# A minibinder for a Verrucomicrobiota transglycosylase SLT domain-containing protein

Target, which may be one domain of the full protein: MPPATIIDVRRRRPKRRWLRWLLLLIVIDAAAFYWWWNNQVERRYNGIIRDAAAEFGVEYALIKAVIWQESRFDEKAVGQAGEIGLMQLMELAAFEWADEHGVHDFEHAHVFDPRTNILAGTYYLKTRLARYPRADDPLPYALADYNAGRAHVLRWAKEAARTNSALFLQNMDYPGTRRYIDQVTQRRDHYR

Starting binder, 64 residues: QFPPLRLSEAEGRAIIARLDDNYARADPEGRYRLYRLSRRLRERGDLKGEADIERQYEAEQAAA

A model of the two together, with the target as the first chain:
Amino acid sequence: MPPATIIDVRRRRPKRRWLRWLLLLIVIDAAAFYWWWNNQVERRYNGIIRDAAAEFGVEYALIKAVIWQESRFDEKAVGQAGEIGLMQLMELAAFEWADEHGVHDFEHAHVFDPRTNILAGTYYLKTRLARYPRADDPLPYALADYNAGRAHVLRWAKEAARTNSALFLQNMDYPGTRRYIDQVTQRRDHYR
Amino acid sequence: QFPPLRLSEAEGRAIIARLDDNYARADPEGRYRLYRLSRRLRERGDLKGEADIERQYEAEQAAA
């Protein structure tokens, strides 16, 4: 004769334990998807970034770091001052590129196009790097110029700070611009 | 060299949402630039809808 069933006593409340494991799996799956999605987004523009780096002689990792800092790779980004796209281009910055390259019928909105945005933004970055040839490291000056504008850079780059980037950084009274330089530089090192 | 932007319906809505969101946080010069950008995108035919900021800006200027 088979033994009597006593499974009623052993019917634990599996829903609560099962629900905790299910919730854990959902969190793990969401984290994996988020990581995968961010990786795809970051790689989407690598070809255009390489082309711009080659054309203008600007380091690939630097261009990518600026894109990360400005838009997090959102080609449709719009900033509070009307900045557009991957490198957050103002109208005047975009027109510097268009004028230099003889582009007719150019409008600011054209830099919603990723290729146009990265080419114009990289040209702008190139010209800011070229402004500081006497500095021991032109990068902090160029990034401050990119983020805050030349008038502020000239105010910070007085006397020894014109050539000494450590003194230039000490003179900066905009914490946001200082943080911008630090974040771009750190991200560039990450992409190297 | 510069063809019209090829925006999907979803992309157009995303740009309109970004224009509207940034307008509230912008200073007066930024609001003007966002207004100009929105109006120009619509005039070019790049956007099918109108961002709320176009009406908001015009109303603010009429009241000033």

## The site

The site was made largely of target loops. One ran from D74 to I84 and offered backbone hydrogen bonds and the side chains of K76, V78 and Q80. Beside it lay a mostly nonpolar patch around F106, A109, H110 and F112, with acidic E91 and E107 nearby.

The starting binder set F2 and L5 of its N-terminal loop against the patch, and ran helix 1 along the D74–I84 loop. Helix 2 placed L37 and L41 against target A109 and F112, while R36, R40 and R44 paired with the glutamates.

All structures here were computed, and every statement about binding is a prediction from a modelled interface, not a measurement. Each mutant was built from and compared with the reference, meaning the best design up to that point.

## Helix 2 and the N-terminal loop

Mutant 1 combined L37→E and R44→F, and predicted affinity fell sharply. Binder L37 had rested on target I84, A109 and F112, while R44 formed a salt bridge with E107 and a hydrogen bond to H110. The mutant could not be placed reliably, so its contacts were unknown. A carboxylate among nonpolar groups would be costly, and phenylalanine could not replace the arginine's polar bonds, but the two effects were not separated.

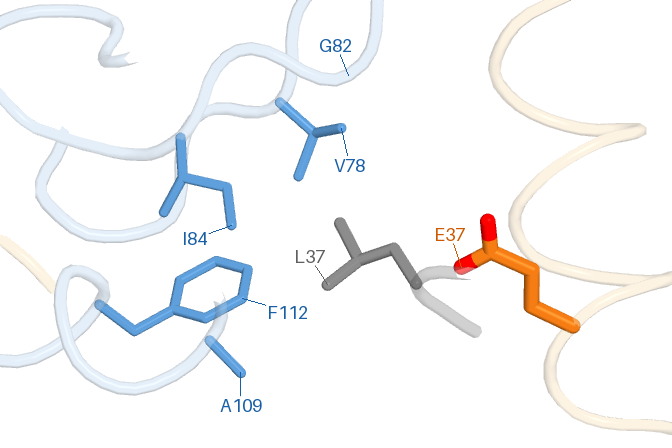
L37→E laid onto the earlier pose near target I84, A109 and F112, with the old side chain in gray, the new one in orange and target residues in blue. Here and below, any dashes link polar atoms that lie close in one sampled model; some don't hold up in repeat predictions, and the text doesn't count them.

Mutant 2, with F2→L, I15→D and N22→E, was strongly disfavored by the calculation. Binder F2 had nestled among target W97, V103, F106, H110 and T116. I15 had touched K76 and F112, and N22 had hydrogen-bonded to the V78 backbone. No dependable pose emerged. Losing an aromatic ring, putting a charge beside F112 and removing an amide hydrogen-bond donor were all plausible costs.

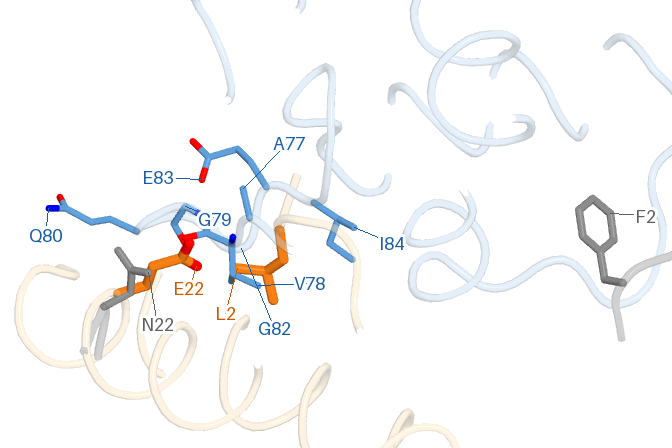
F2→L and N22→E laid onto the earlier pose, with target A77 to Q80 and G82 to I84.

Mutant 3 carried F2→Y, D21→R and N22→S, and was predicted to strengthen binding. Binder Y2 stayed against target V103, F106 and H110, traded contact with W97 for D105, and hydrogen-bonded to T116. Tyrosine seemed suited to this spot because it kept the ring and added a polar tip. S22 preserved the hydrogen bond to the V78 backbone without the asparagine's contacts with G79 and Q80. Position 21 had no lasting target contact before or after. The gain could not be assigned to one substitution, and all three were carried into the new reference.

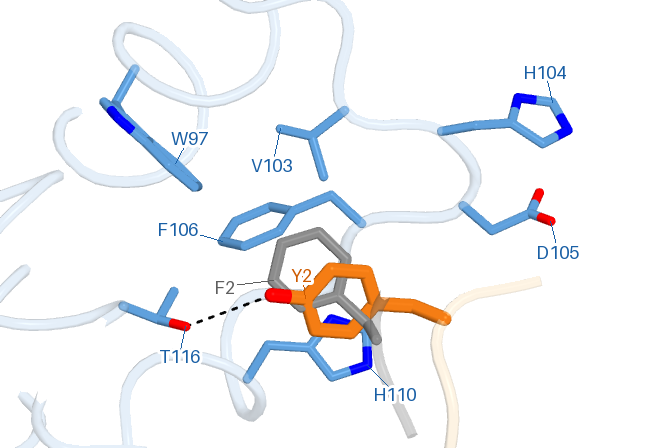
F2→Y among target W97, V103, D105, F106, H110 and T116.

## Helix 1 along the K76–Q80 loop

Mutant 4 paired A14→R with S22→N and ranked far worse. Binder A14 had made no persistent contact with the target, whereas S22 had bonded to the V78 backbone. The model gave no trustworthy placement. An arginine at 14 might have been repelled by target K76, but asparagine had been accommodated at 22 in the starting design, and the cause remained uncertain.

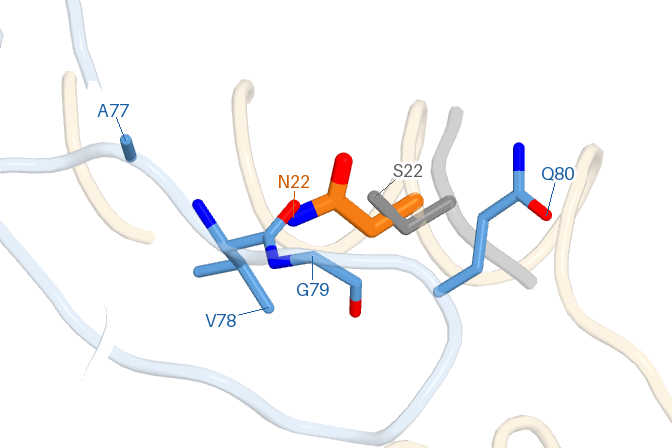
S22→N laid onto the earlier pose beside target A77, V78, G79 and Q80.

Mutant 5 introduced E11→D and L19→I, and predicted binding improved. In the reference, binder E11 had formed a salt bridge with target K76 but also sat near the like charge of E75. The shorter D11 kept the bridge without that close approach. I19 settled against V78, which leucine had only grazed, and binder A14 came into contact with K76. Less repulsion and a closer nonpolar fit could each have helped. Both substitutions were kept, and this mutant became the reference.

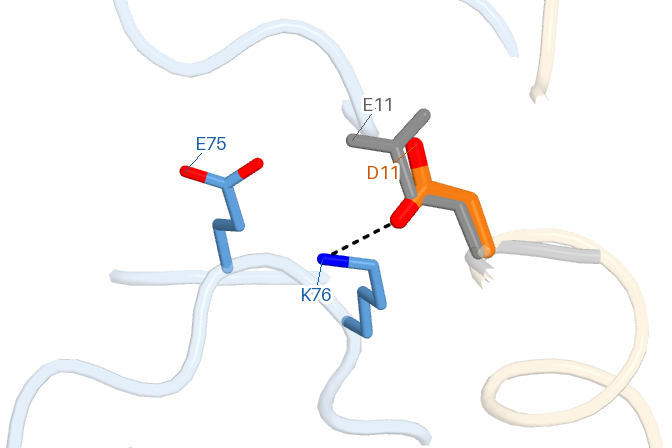
E11→D beside target E75 and K76.

## The A109 patch and the K76 edge

With L41→I and D52→E, mutant 6 was predicted to weaken binding greatly. Binder L41 had lain against target A109, but I41 had no stable partner, and position 52 was away from the target in both designs. The binder shifted, losing the L5 contact with target F112, the R18 hydrogen bond to the K76 backbone and the R36 salt bridge with E91. Isoleucine branches nearer the backbone than leucine and may have fitted less well, though these contacts did not establish what moved the binder.

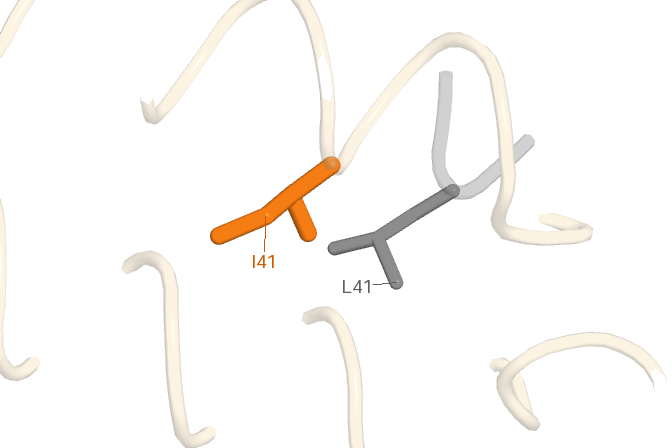
L41→I with the old binder laid onto the new pose, where no target residue is near enough to draw.

Mutant 7, carrying R13→E, A14→E and D46→G, ranked worse. Binder E14 added a salt bridge to target K76, while positions 13 and 46 remained off the interface. Elsewhere, the P3 backbone gained a hydrogen bond to target H110 and L34 reached G82, but L5 left F112 and R44 lost its bond to H110. The new ion pair may have added little because D11 already engaged that lysine.

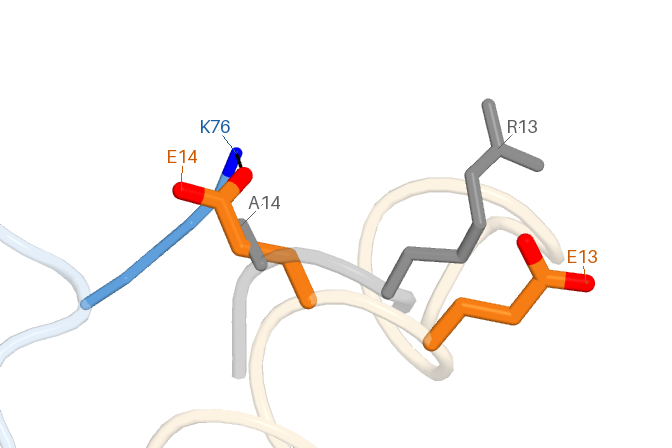
A14→E and R13→E shown with target K76.

For mutant 8, which combined A14→E, R44→L and I53→P, predicted affinity dropped steeply. The pose changed, binder E14 did not hold target K76, and L5 came away from F112. L44 retained none of the arginine's interactions with E107 and H110. Position 53, previously clear of the target, now just brushed target L154. Removing the charge at 44 was a plausible cause, although a proline could also have disturbed helix 3.

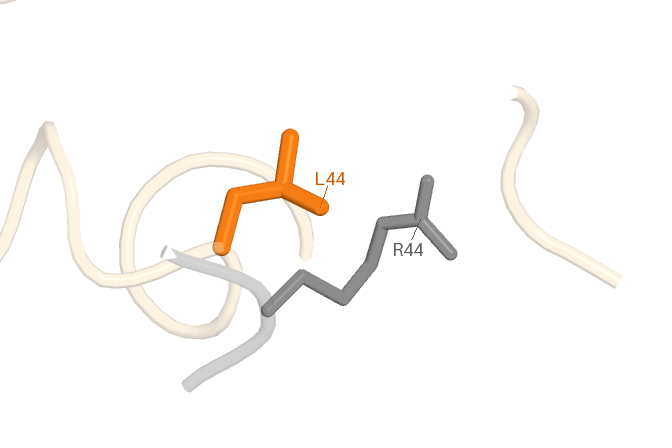
R44→L with the old binder laid onto the new pose and no target residue within drawing range.

Mutant 9 made D11→F and L34→Q, and the calculation disfavored it heavily. Binder D11 had paired with target K76, and L34 had only skimmed V78, G79, Q80 and G82. The mutant's position on the target was unresolved. Phenylalanine could not form the salt bridge, and glutamine may have suited the snug surroundings of position 34 less well than leucine.

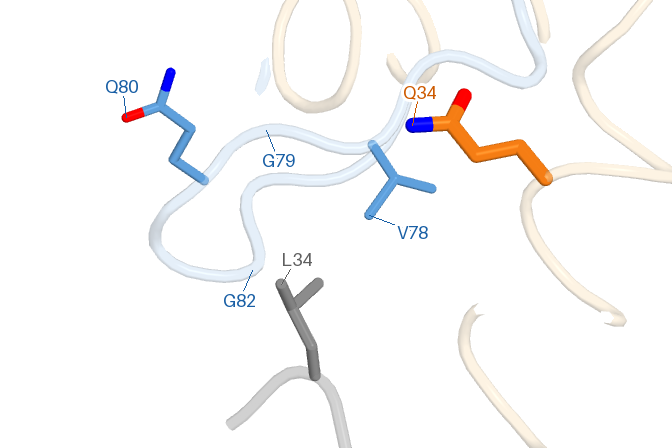
L34→Q laid onto the earlier pose near target V78, G79, Q80 and G82.

## The nonpolar contacts and their polar rim

Predicted binding was greatly reduced in mutant 10, which had Y2→I and L41→Q. Binder Y2 had covered target V103, F106 and H110 and bonded to T116, while L41 had covered A109. No convincing complex was obtained. Isoleucine lacked both the ring and the hydroxyl, and glutamine brought an amide to a nonpolar contact, so either could have been responsible.

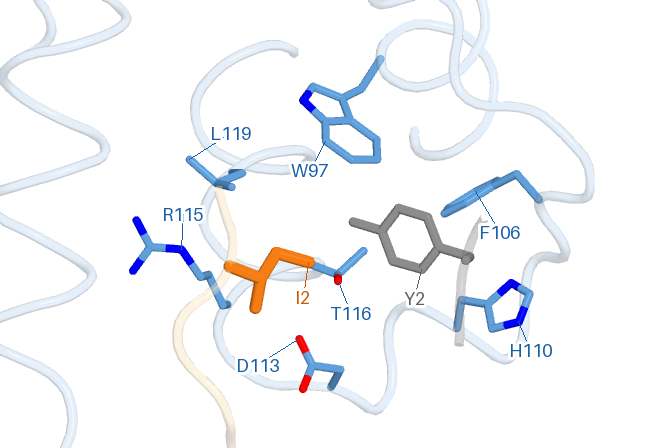
Y2→I laid onto the earlier pose, with target residues including W97, F106, H110 and T116.

Mutant 11, with D11→A and R25→A, ranked far below the reference. The original binder side chains had supplied a salt bridge to target K76 and a contact with Q80, at opposite ends of helix 1. The mutant had no well-defined pose. Alanine could not pair with the lysine and was probably too short to replace R25, which may have loosened the helix at both ends.

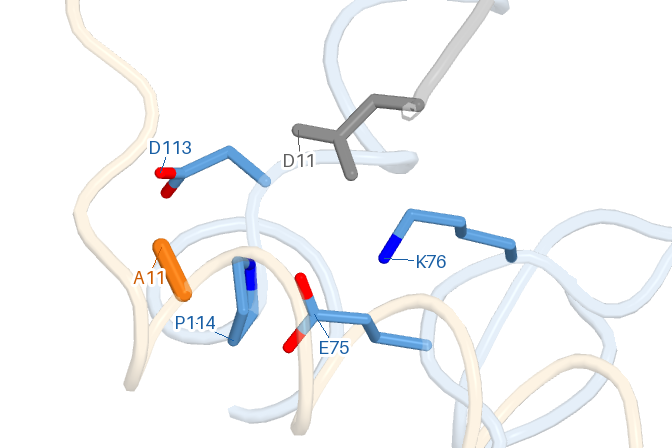
D11→A laid onto the earlier pose near target E75, K76, D113 and P114.

Mutant 12 brought together A14→E, L41→I and I53→P, and predicted affinity fell. Binder E14 bridged to target K76, I41 touched F112 instead of A109, and P53 stayed clear of the target. L5 moved from F112 to H110, and L34 gained contact with Q80 and G82. However, the hydrogen bonds from R18 to the K76 backbone and from R44 to H110 disappeared.

The loss was smaller than in mutant 8, which shared E14 and P53 but changed R44 instead of L41. In that background, R44→L therefore appeared more costly than L41→I. The result also showed that isoleucine at 41 did not always displace the binder as in mutant 6.

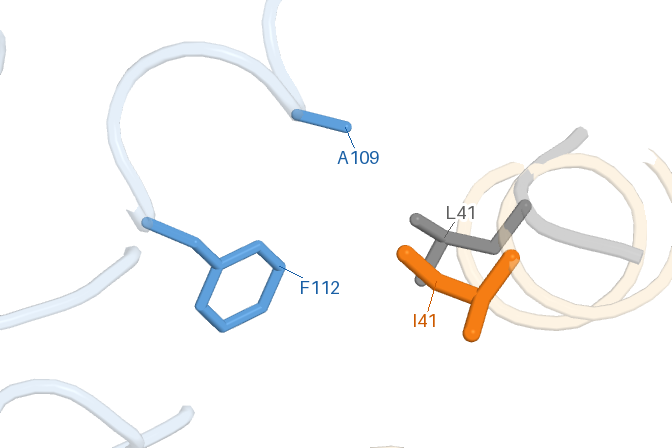
L41→I beside target A109 and F112.

Mutant 13 combined D11→Y, S22→Q and R44→A, and was predicted to weaken binding markedly. The old binder side chains had held target K76, the V78 backbone, E107 and H110, but none of the new ones kept a steady contact. In the displaced pose, L5 also lost F112, and R18 lost both V78 and its bond to the K76 backbone. Changing these polar anchors together probably removed too much of what positioned the helices.

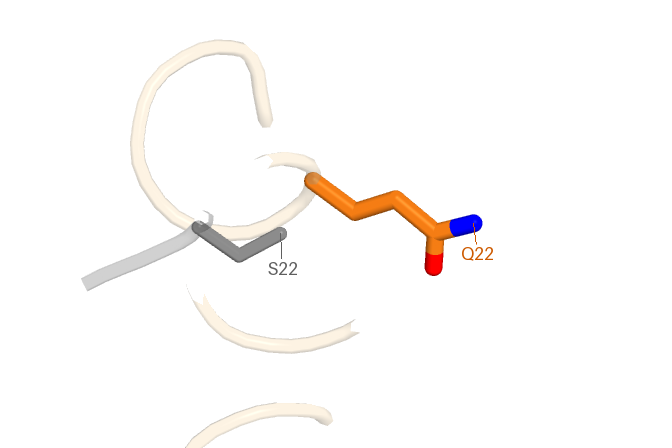
S22→Q with the old binder laid onto the new pose, too far from any target residue for one to be drawn.

Mutant 14, with I15→M, R33→F and L41→F, was strongly disfavored. Binder M15 kept the contacts with target K76 and F112, and F41 extended beyond A109 to I84 and F112. F33 gave up the arginine's contact with M90 and only grazed A81 and E91. L5 moved from F112 to H110, where its backbone formed a hydrogen bond, and L7 reached F112. Meanwhile, D11 no longer lay against K76 and R44 lost its bond to H110. The added bulk may have rearranged neighboring contacts without improving the overall fit.

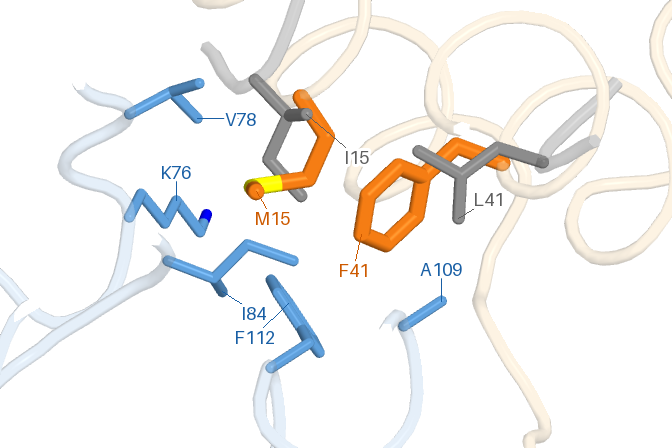
I15→M and L41→F with target K76, V78, I84, A109 and F112.

Mutant 15 carried S22→N and R25→H, and ranked much worse. Binder N22 kept the hydrogen bond to the target's V78 backbone and added contact with G79 and Q80, while H25 touched Q80 as arginine had. These contacts did not explain the drop. Together with mutant 4, the result hinted that serine was preferable at 22, but neither mutant changed that position alone.

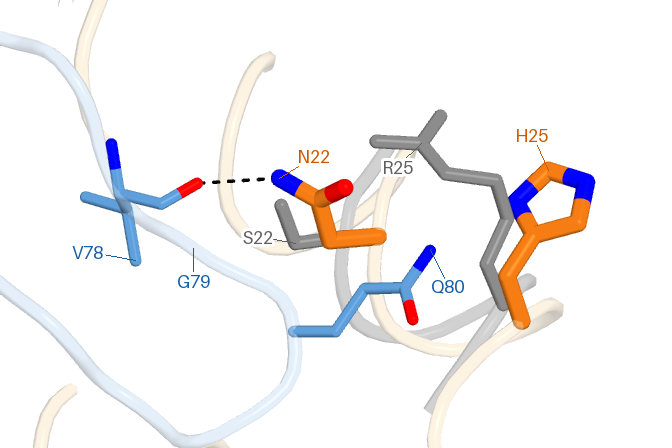
S22→N and R25→H beside target V78, G79 and Q80.

## The whole interface

The best design was mutant 5, which carried F2→Y, E11→D, L19→I, D21→R and N22→S. It ranked far better than the start, and its interface was modelled with confidence.

Final binder: QYPPLRLSEADGRAIIARIDRSYARADPEGRYRLYRLSRRLRERGDLKGEADIERQYEAEQAAA

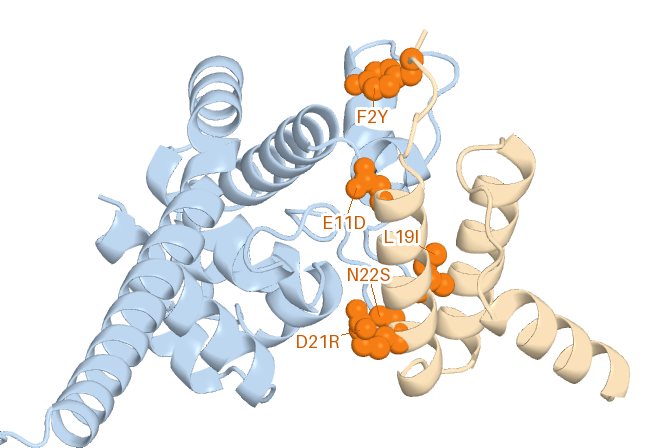
The final complex, with the target in pale blue, the binder in pale orange and side chains that differ from the start as orange spheres.

## What the predictions favored

Every mutant changed several residues, so these preferences were inferred from combinations. On the nonpolar patch, the predictions favored tyrosine at binder position 2, with its ring against target F106 and H110 and a hydrogen bond to T116. Aliphatic L5, I15, L37 and L41 covered target I84, A109 and F112 between them. Every mutant that replaced L41 ranked worse.

Along the target loop, the calculation favored a short acid at binder 11 to pair with K76 while avoiding E75. It also favored alanine at 14, isoleucine at 19 against V78, and serine at 22 to bond with the V78 backbone. Binder R25 and R33 lay against target Q80 and M90, and R44 held E107 and H110. Binder R18, R36 and R40 formed salt bridges with target D74, E91 and E107 respectively, but were never varied.

The predictions argued against combinations that put charged or polar groups at binder 15, 37 or 41, removed the ring at 2, or removed the charge at 11 or 44. Neither a further acid facing target K76 nor more bulk on the patch was rewarded, and in the modelled poses such additions came with the loss of existing contacts.